Student: The target is an NPCBM/NEW2 domain-containing protein from Streptomyces, possibly just one domain of it.

Its sequence is: MYPLNSLGYDGLGDGTRPELRGAESSWMWRRWGLLIGGRFYAHGVSVAEPSSLTIDLNRACTSYSARVGMDDLGKRRDAARFAVYADGVLLWRSPVVHRGDPAVPLQVELAGRRTLRLVVERHGSVGHTALATWAESGISCA

The starting design is a 67-residue minibinder: MIKLYVLGLPEGQKIVEATDYDDLLDKLEEIVKEVGKPIAIVDEDGNRAVFATKETQKLMEEVELLQ

Modelled complex:
């Protein structure tokens, strides 16, 4: 299991583990303790919407899992839609998730995939920053 | 009122107080830009975090988290 909030960046590791290629978010919080819908999660990554996190898997992986939602620190009107792609193929997309909603669980297969892309889609608001969170997020590899 | 502790600075720790989340983000971004790298944070409950801007994300591994 490789937690999202513990991944290294491309070129800084030995190239045998999942690595972040780069982010299209204006900021990133790697978190060890956070709340979504009043529930505590031990770790996760919060990003601004819109965002895209690209991960080169670098080894045989079997699945990606997470619980997605809006951090309770955000404003009541905060909302986002989450999507997961592998090798350009959409594997999963959430409904629109609002601040205060319980986190939405996901699990997708990664067998035979080379890249994983975690997307937070803008939901309606221009210029508004939302604290979108991939909680207890990780990649399972062989 | 939100209160966080920014750690690992040359002068030691810095207290950041903010009226809300938007104010907090503005202050954290200013600190990252001044320091030139991601910053380690602890909240009043002891929860740890590392905050980075788009420009500093590749420097994330240079930040020491409190043990």

Where does it sit on the target?

Tutor: Along the target strand from Trp27 to Trp32 and its neighboring loops. The binder's fourth strand pairs with that strand through backbone hydrogen bonds, while its first helix covers the target's Trp27, Trp29 and Leu131. A binder loop reaches toward target Tyr9. All structures and binding effects here are computed, and none has been tested experimentally.

Student: What happens with Ile41 to Lys and Arg48 to Met in the binder?

Tutor: The mutant ranks far worse than the start. Ile41, on the third strand, grazes target Trp29, while Arg48, on the fourth, lies against target Trp32 and bonds to its backbone. Afterward, no reliable binding arrangement emerges. A charge beside Trp29 may be costly, but the replacements can't be judged separately.

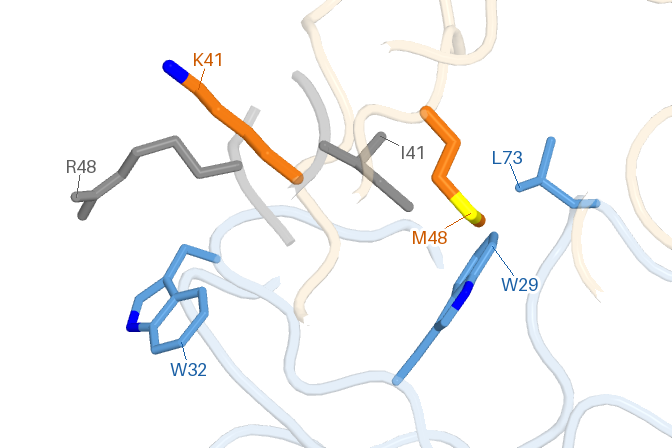
Arg48 to Met and Ile41 to Lys, laid onto the earlier pose near target Trp29, Trp32 and Leu73, with old side chains gray, new ones orange and target residues blue. The close-ups each come from a single predicted structure, whose polar contacts are dashed; the description keeps to bonds found in a majority of the models.

Student: And Ala52 to Met?

Tutor: Predicted affinity falls sharply. Ala52, on the fourth strand, makes a backbone hydrogen bond with target Met28, and the mutant can't be placed with confidence. Methionine offers the same backbone groups, so lack of room is a likely cause.

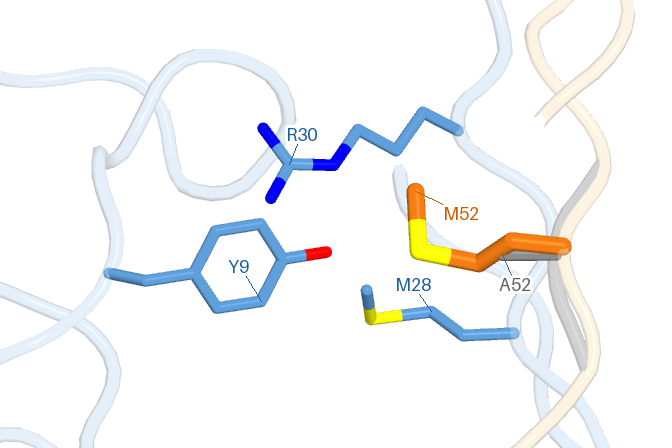
Ala52 to Met, with target Tyr9, Met28 and Arg30.

Student: What about Leu24 to Ala with Ala52 to Lys?

Tutor: It underperforms badly in silico, leaving the binder's position uncertain. Alanine shortens a helix side chain that rests on target Trp29, and lysine puts length and charge opposite target Met28. Either could be responsible.

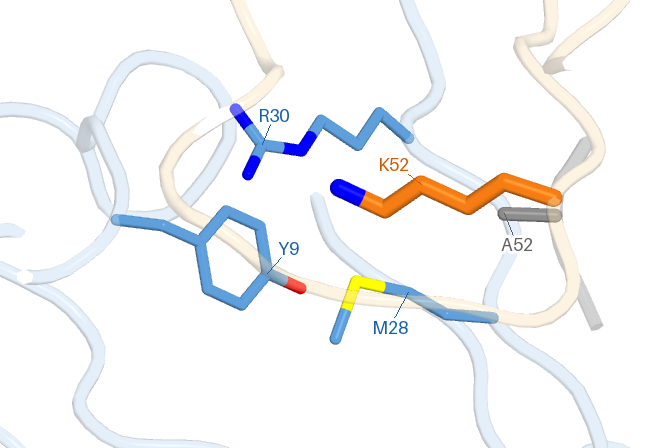
Ala52 to Lys, laid onto the earlier pose beside target Tyr9, Met28 and Arg30.

Student: How does Leu24 to Met fare?

Tutor: It ranks about the same, so the start remains the best design so far. Methionine lies against target Trp29 as leucine does, suggesting that a nonpolar chain of similar size can do the same job.

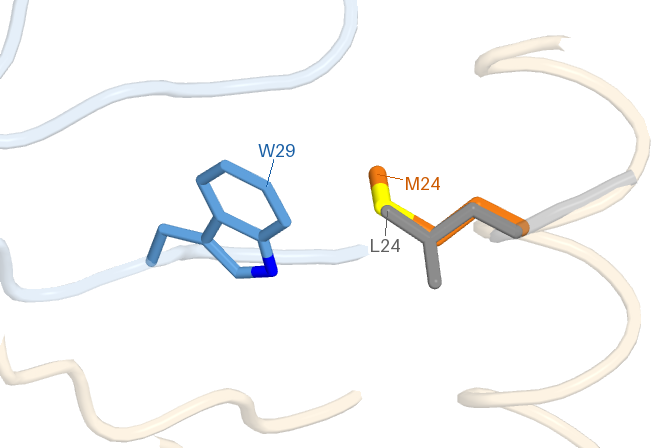
Leu24 to Met, with target Trp29.

Student: What comes of Arg48 to Lys with Met60 to Trp?

Tutor: The modelled interface improves, and both replacements carry forward. Lys48 keeps the backbone bond to target Trp32 but gives up arginine's packing there. In the loop, Met60 meets only target Arg30, whereas Trp60 also reaches target Ser6 and Tyr9. Binder Lys54 stops leaning on target Ser26. The broad indole ring plausibly covers more surface, though neither replacement is tested alone.

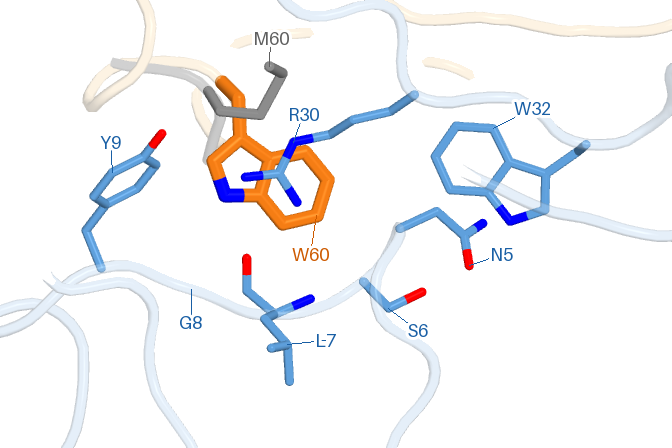
Met60 to Trp, with target Asn5 through Tyr9, Arg30 and Trp32.

Student: From that design, what does Lys54 to Arg do?

Tutor: Predicted affinity falls steeply. Lys54, in the loop, forms a salt bridge with target Glu24 and a backbone hydrogen bond with target Ser26. With arginine, no dependable complex is predicted. The charge is unchanged, so the broader tip may be a poor fit.

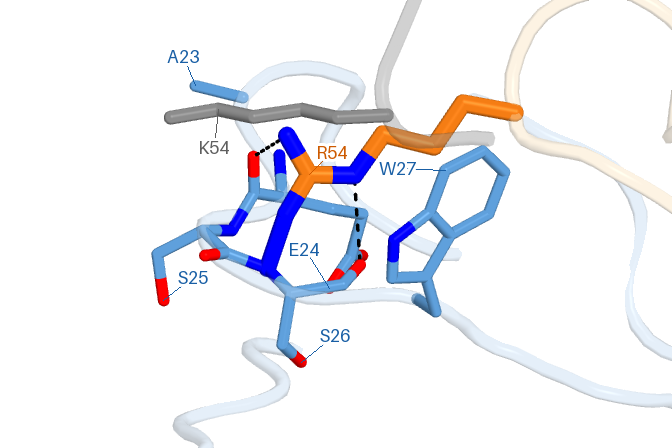
Lys54 to Arg, with target Ala23 through Trp27.

Student: And Gln57 to Asp?

Tutor: Predicted affinity is essentially unchanged, and Gln57 stays. Both loop residues touch and hydrogen-bond to target Tyr9. Aspartate adds a salt bridge with target Arg30 and contact with target Met28, but binder Trp60 loses its contact with Tyr9. The gains and losses may cancel.

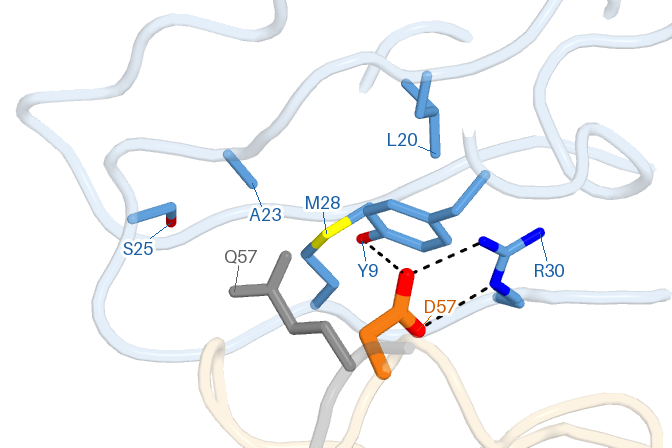
Gln57 to Asp, with target residues including Tyr9, Met28 and Arg30.

Student: What about Leu28 to Arg with Glu29 to Arg?

Tutor: This mutant ranks far worse. In the first helix, Leu28 rests on target Trp29, and Glu29 just brushes target Ser26 and Trp27. With the arginines, the binder has no trustworthy placement. Trading a nonpolar contact for a charge may be the trouble, but the charge reversal next door could also matter.

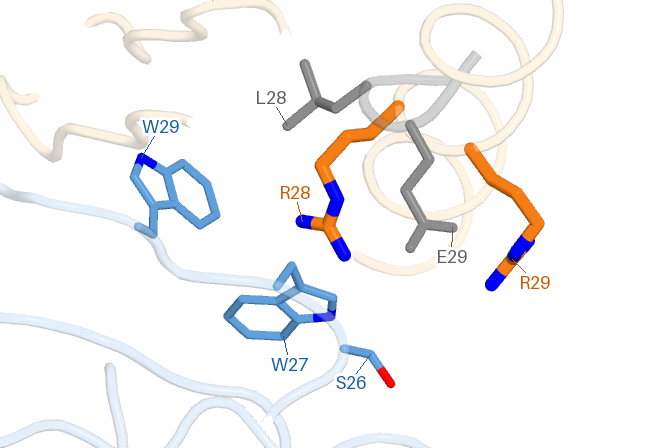
Leu28 to Arg and Glu29 to Arg, laid onto the earlier pose near target Ser26, Trp27 and Trp29.

Student: How does Lys54 to Phe turn out?

Tutor: The modelled interface deteriorates severely, leaving no convincing bound arrangement. Phenylalanine cannot make lysine's salt bridge with target Glu24. Since arginine also fails, this spot seems to need lysine's slender shape, perhaps along with its charge.

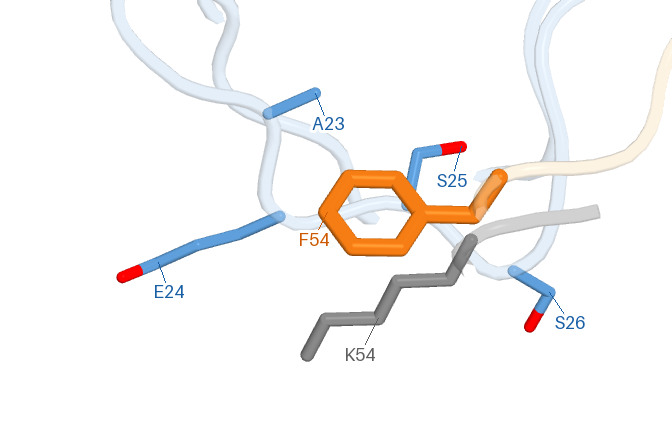
Lys54 to Phe, with target Ala23 through Ser26.

Student: And Tyr21 to Leu?

Tutor: It outperforms the best design so far in silico and takes its place. Tyr21, in the first helix, touches target Trp29 and Leu131, while leucine settles against target Ala130 and Leu131. Binder Asp22 exchanges its salt bridge with target Lys75 for hydrogen bonds to the backbone and side chain of target Thr129. Farther away, binder Lys54 regains its packing with target Ser26, and binder Trp60 leaves target Tyr9. The smaller nonpolar residue may let the helix fit more closely against the Thr129 loop.

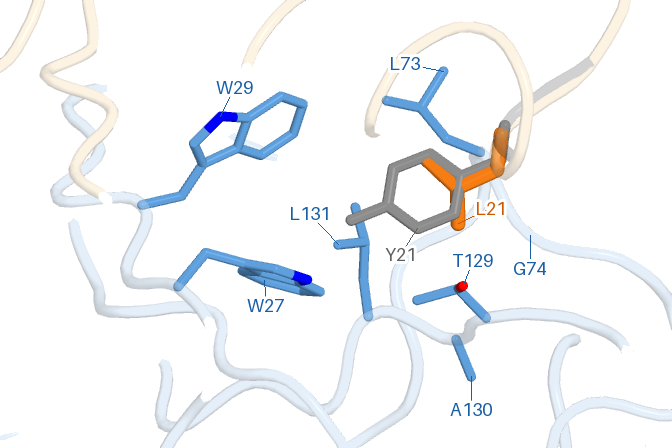
Tyr21 to Leu, with target residues including Trp29, Thr129, Ala130 and Leu131.

Student: What does Leu21 to Arg do to that design?

Tutor: It ranks far worse, so leucine stays. Arginine keeps contact with target Leu131, forms a salt bridge with target Asp78 and bonds to the backbone of target Thr129. However, it leaves target Ala130, binder Asp22 loses its bonds to Thr129, and binder Leu4 comes off target Trp29. The new polar contacts apparently don't repay what they displace.

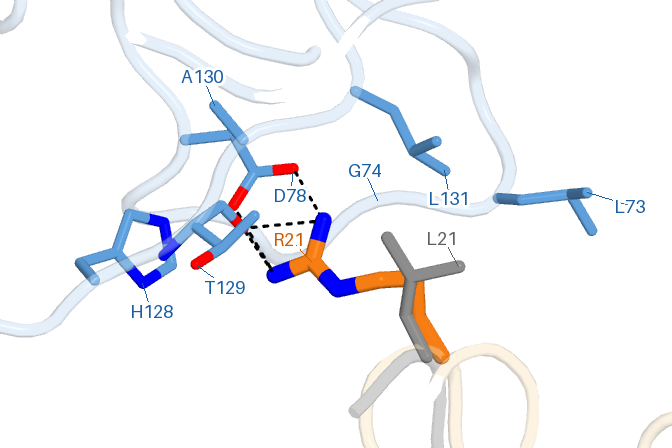
Leu21 to Arg, with target residues including Asp78, Thr129, Ala130 and Leu131.

Student: What about Leu24 to Phe with Glu61 to Asp?

Tutor: Predicted affinity falls. Phe24 still meets target Trp29, but binder Leu4 no longer does, and binder Gln57 loses target Met28. Loop position 61 merely shifts from grazing target Gly8 to grazing target Leu12. The rigid ring may crowd its neighbors, although its effect isn't isolated.

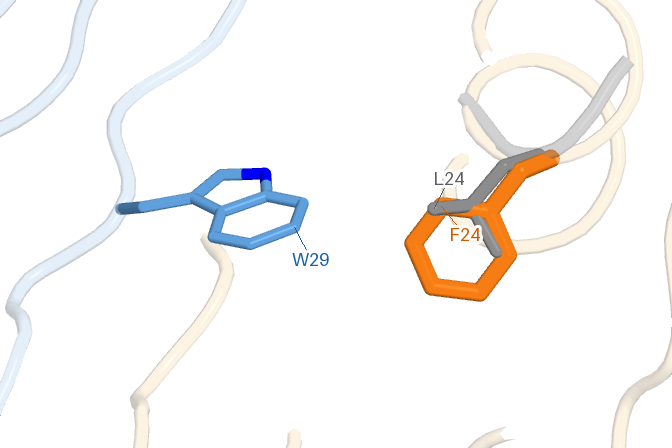
Leu24 to Phe, with target Trp29.

Student: And Ala52 to Asn with Leu65 to Phe?

Tutor: The pair underperforms by a wide margin in silico. Asn52 keeps the backbone bond to target Met28, but loop residue 65 loses its hold on target Trp32, which binder Lys48 now leans against. Binder Leu4 and Gln57 part from target Trp29 and Met28, respectively. This fits a preference for a small residue at 52, though Phe65 may share the blame.

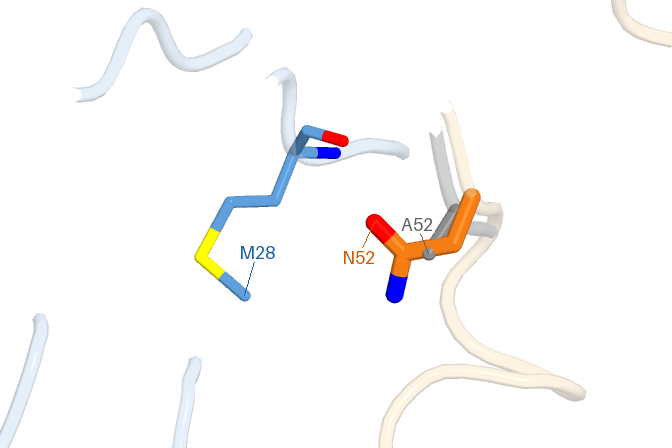
Ala52 to Asn, with target Met28.

Student: How about Ile41 to Val with Phe51 to Trp?

Tutor: The modelled interface deteriorates greatly. On the fourth strand, Trp51 contacts target Trp27 and Trp29 just as phenylalanine does, while Val41 loses isoleucine's faint touch on Trp29. Binder Ala49 gains contact with Trp29, but binder Leu28 loses it, and binder Asp22 drops its bond to the side chain of target Thr129. Perhaps the altered packing shifts the helix.

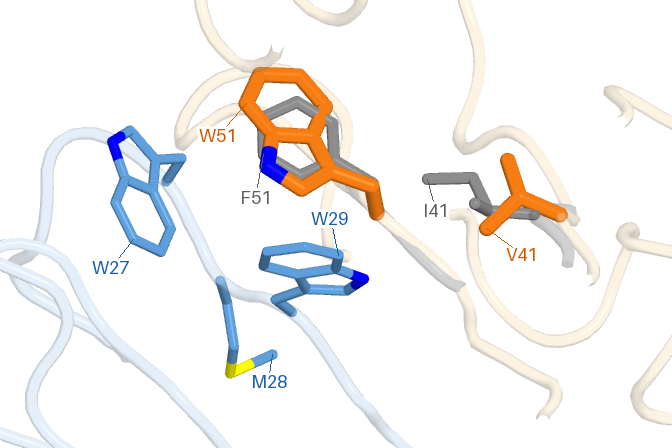
Phe51 to Trp and Ile41 to Val, with target Trp27, Met28 and Trp29.

Student: What follows from Leu24 to His with Lys58 to Ile?

Tutor: Predicted affinity falls a long way. His24 lacks leucine's steady contact with target Trp29, although binder Ile41 now rests on that ring. In the loop, Ile58 touches target Tyr9 as lysine does, but binder Lys54 loses its salt bridge to target Glu24, and binder Trp60 its hydrogen bond to the backbone of target Leu7. Histidine may be too polar here, isoleucine may distort the loop, or both.

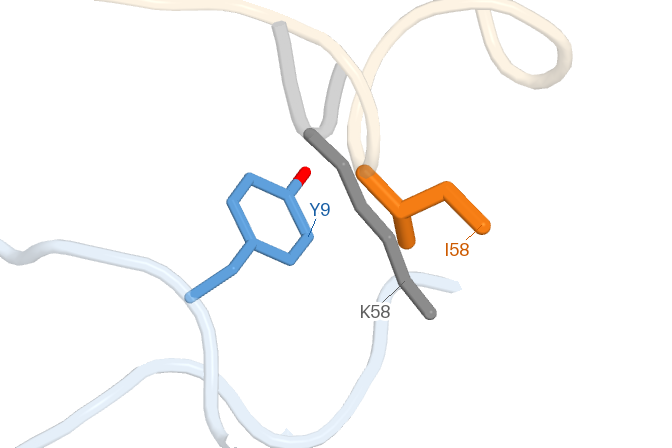
Lys58 to Ile, with target Tyr9.

Student: And Asp20 to Gln with Val50 to Thr?

Tutor: That mutant ranks far worse. Loop residue 20 goes from brushing target Lys75 to hydrogen-bonding with it, and Thr50 keeps the strand's backbone bond to target Arg30. Yet binder Leu24 and Leu28 both come away from target Trp29. That loss may explain the result, but the local contacts don't show why it happens.

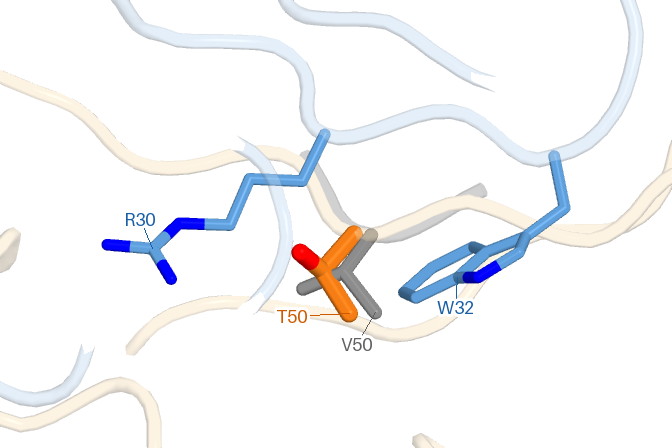
Val50 to Thr, with target Arg30 and Trp32.

Student: Which design is best overall?

Tutor: The one carrying Tyr21 to Leu, Arg48 to Lys and Met60 to Trp. It ranks far better than the start, and its interface is confidently predicted.

Its sequence is: MIKLYVLGLPEGQKIVEATDLDDLLDKLEEIVKEVGKPIAIVDEDGNKAVFATKETQKLWEEVELLQ

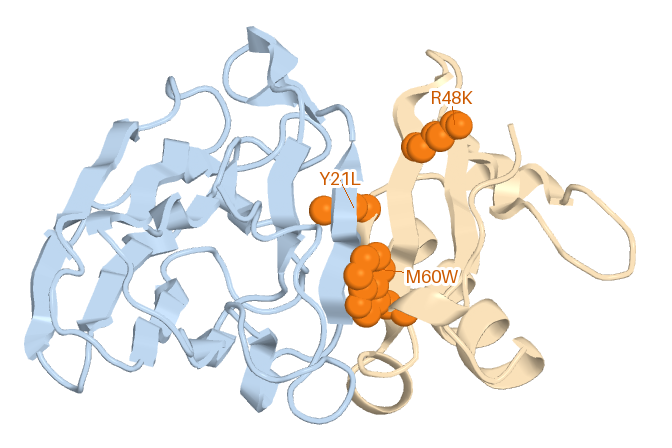
The whole final complex, with the target pale blue, the binder pale orange and side chains that differ from the start as orange spheres.

Student: So what does this target want from a binder?

Tutor: The predictions favor a paired strand flanked by close-fitting nonpolar side chains. Binder positions 48, 50 and 52 bond to the backbone of target Trp32, Arg30 and Met28, with small alanine preferred at 52. Binder Phe51 and leucines 4, 24, 25 and 28 cover target Trp27 and Trp29, and methionine is tolerated at 24.

Around that center, they favor leucine at binder position 21, with Asp22 bonding to target Thr129, and lysine at 54, facing target Glu24. Tryptophan at 60 is favored, at least alongside Lys48, and position 57 accepts glutamine or aspartate.

They disfavor bulk at 52, arginine at 21, and arginine or phenylalanine at 54. Paired replacements also suggest avoiding charged, polar or larger aromatic side chains around target Trp29. An extra salt bridge or hydrogen bond brings no predicted gain in the mutants that lose packing on that tryptophan.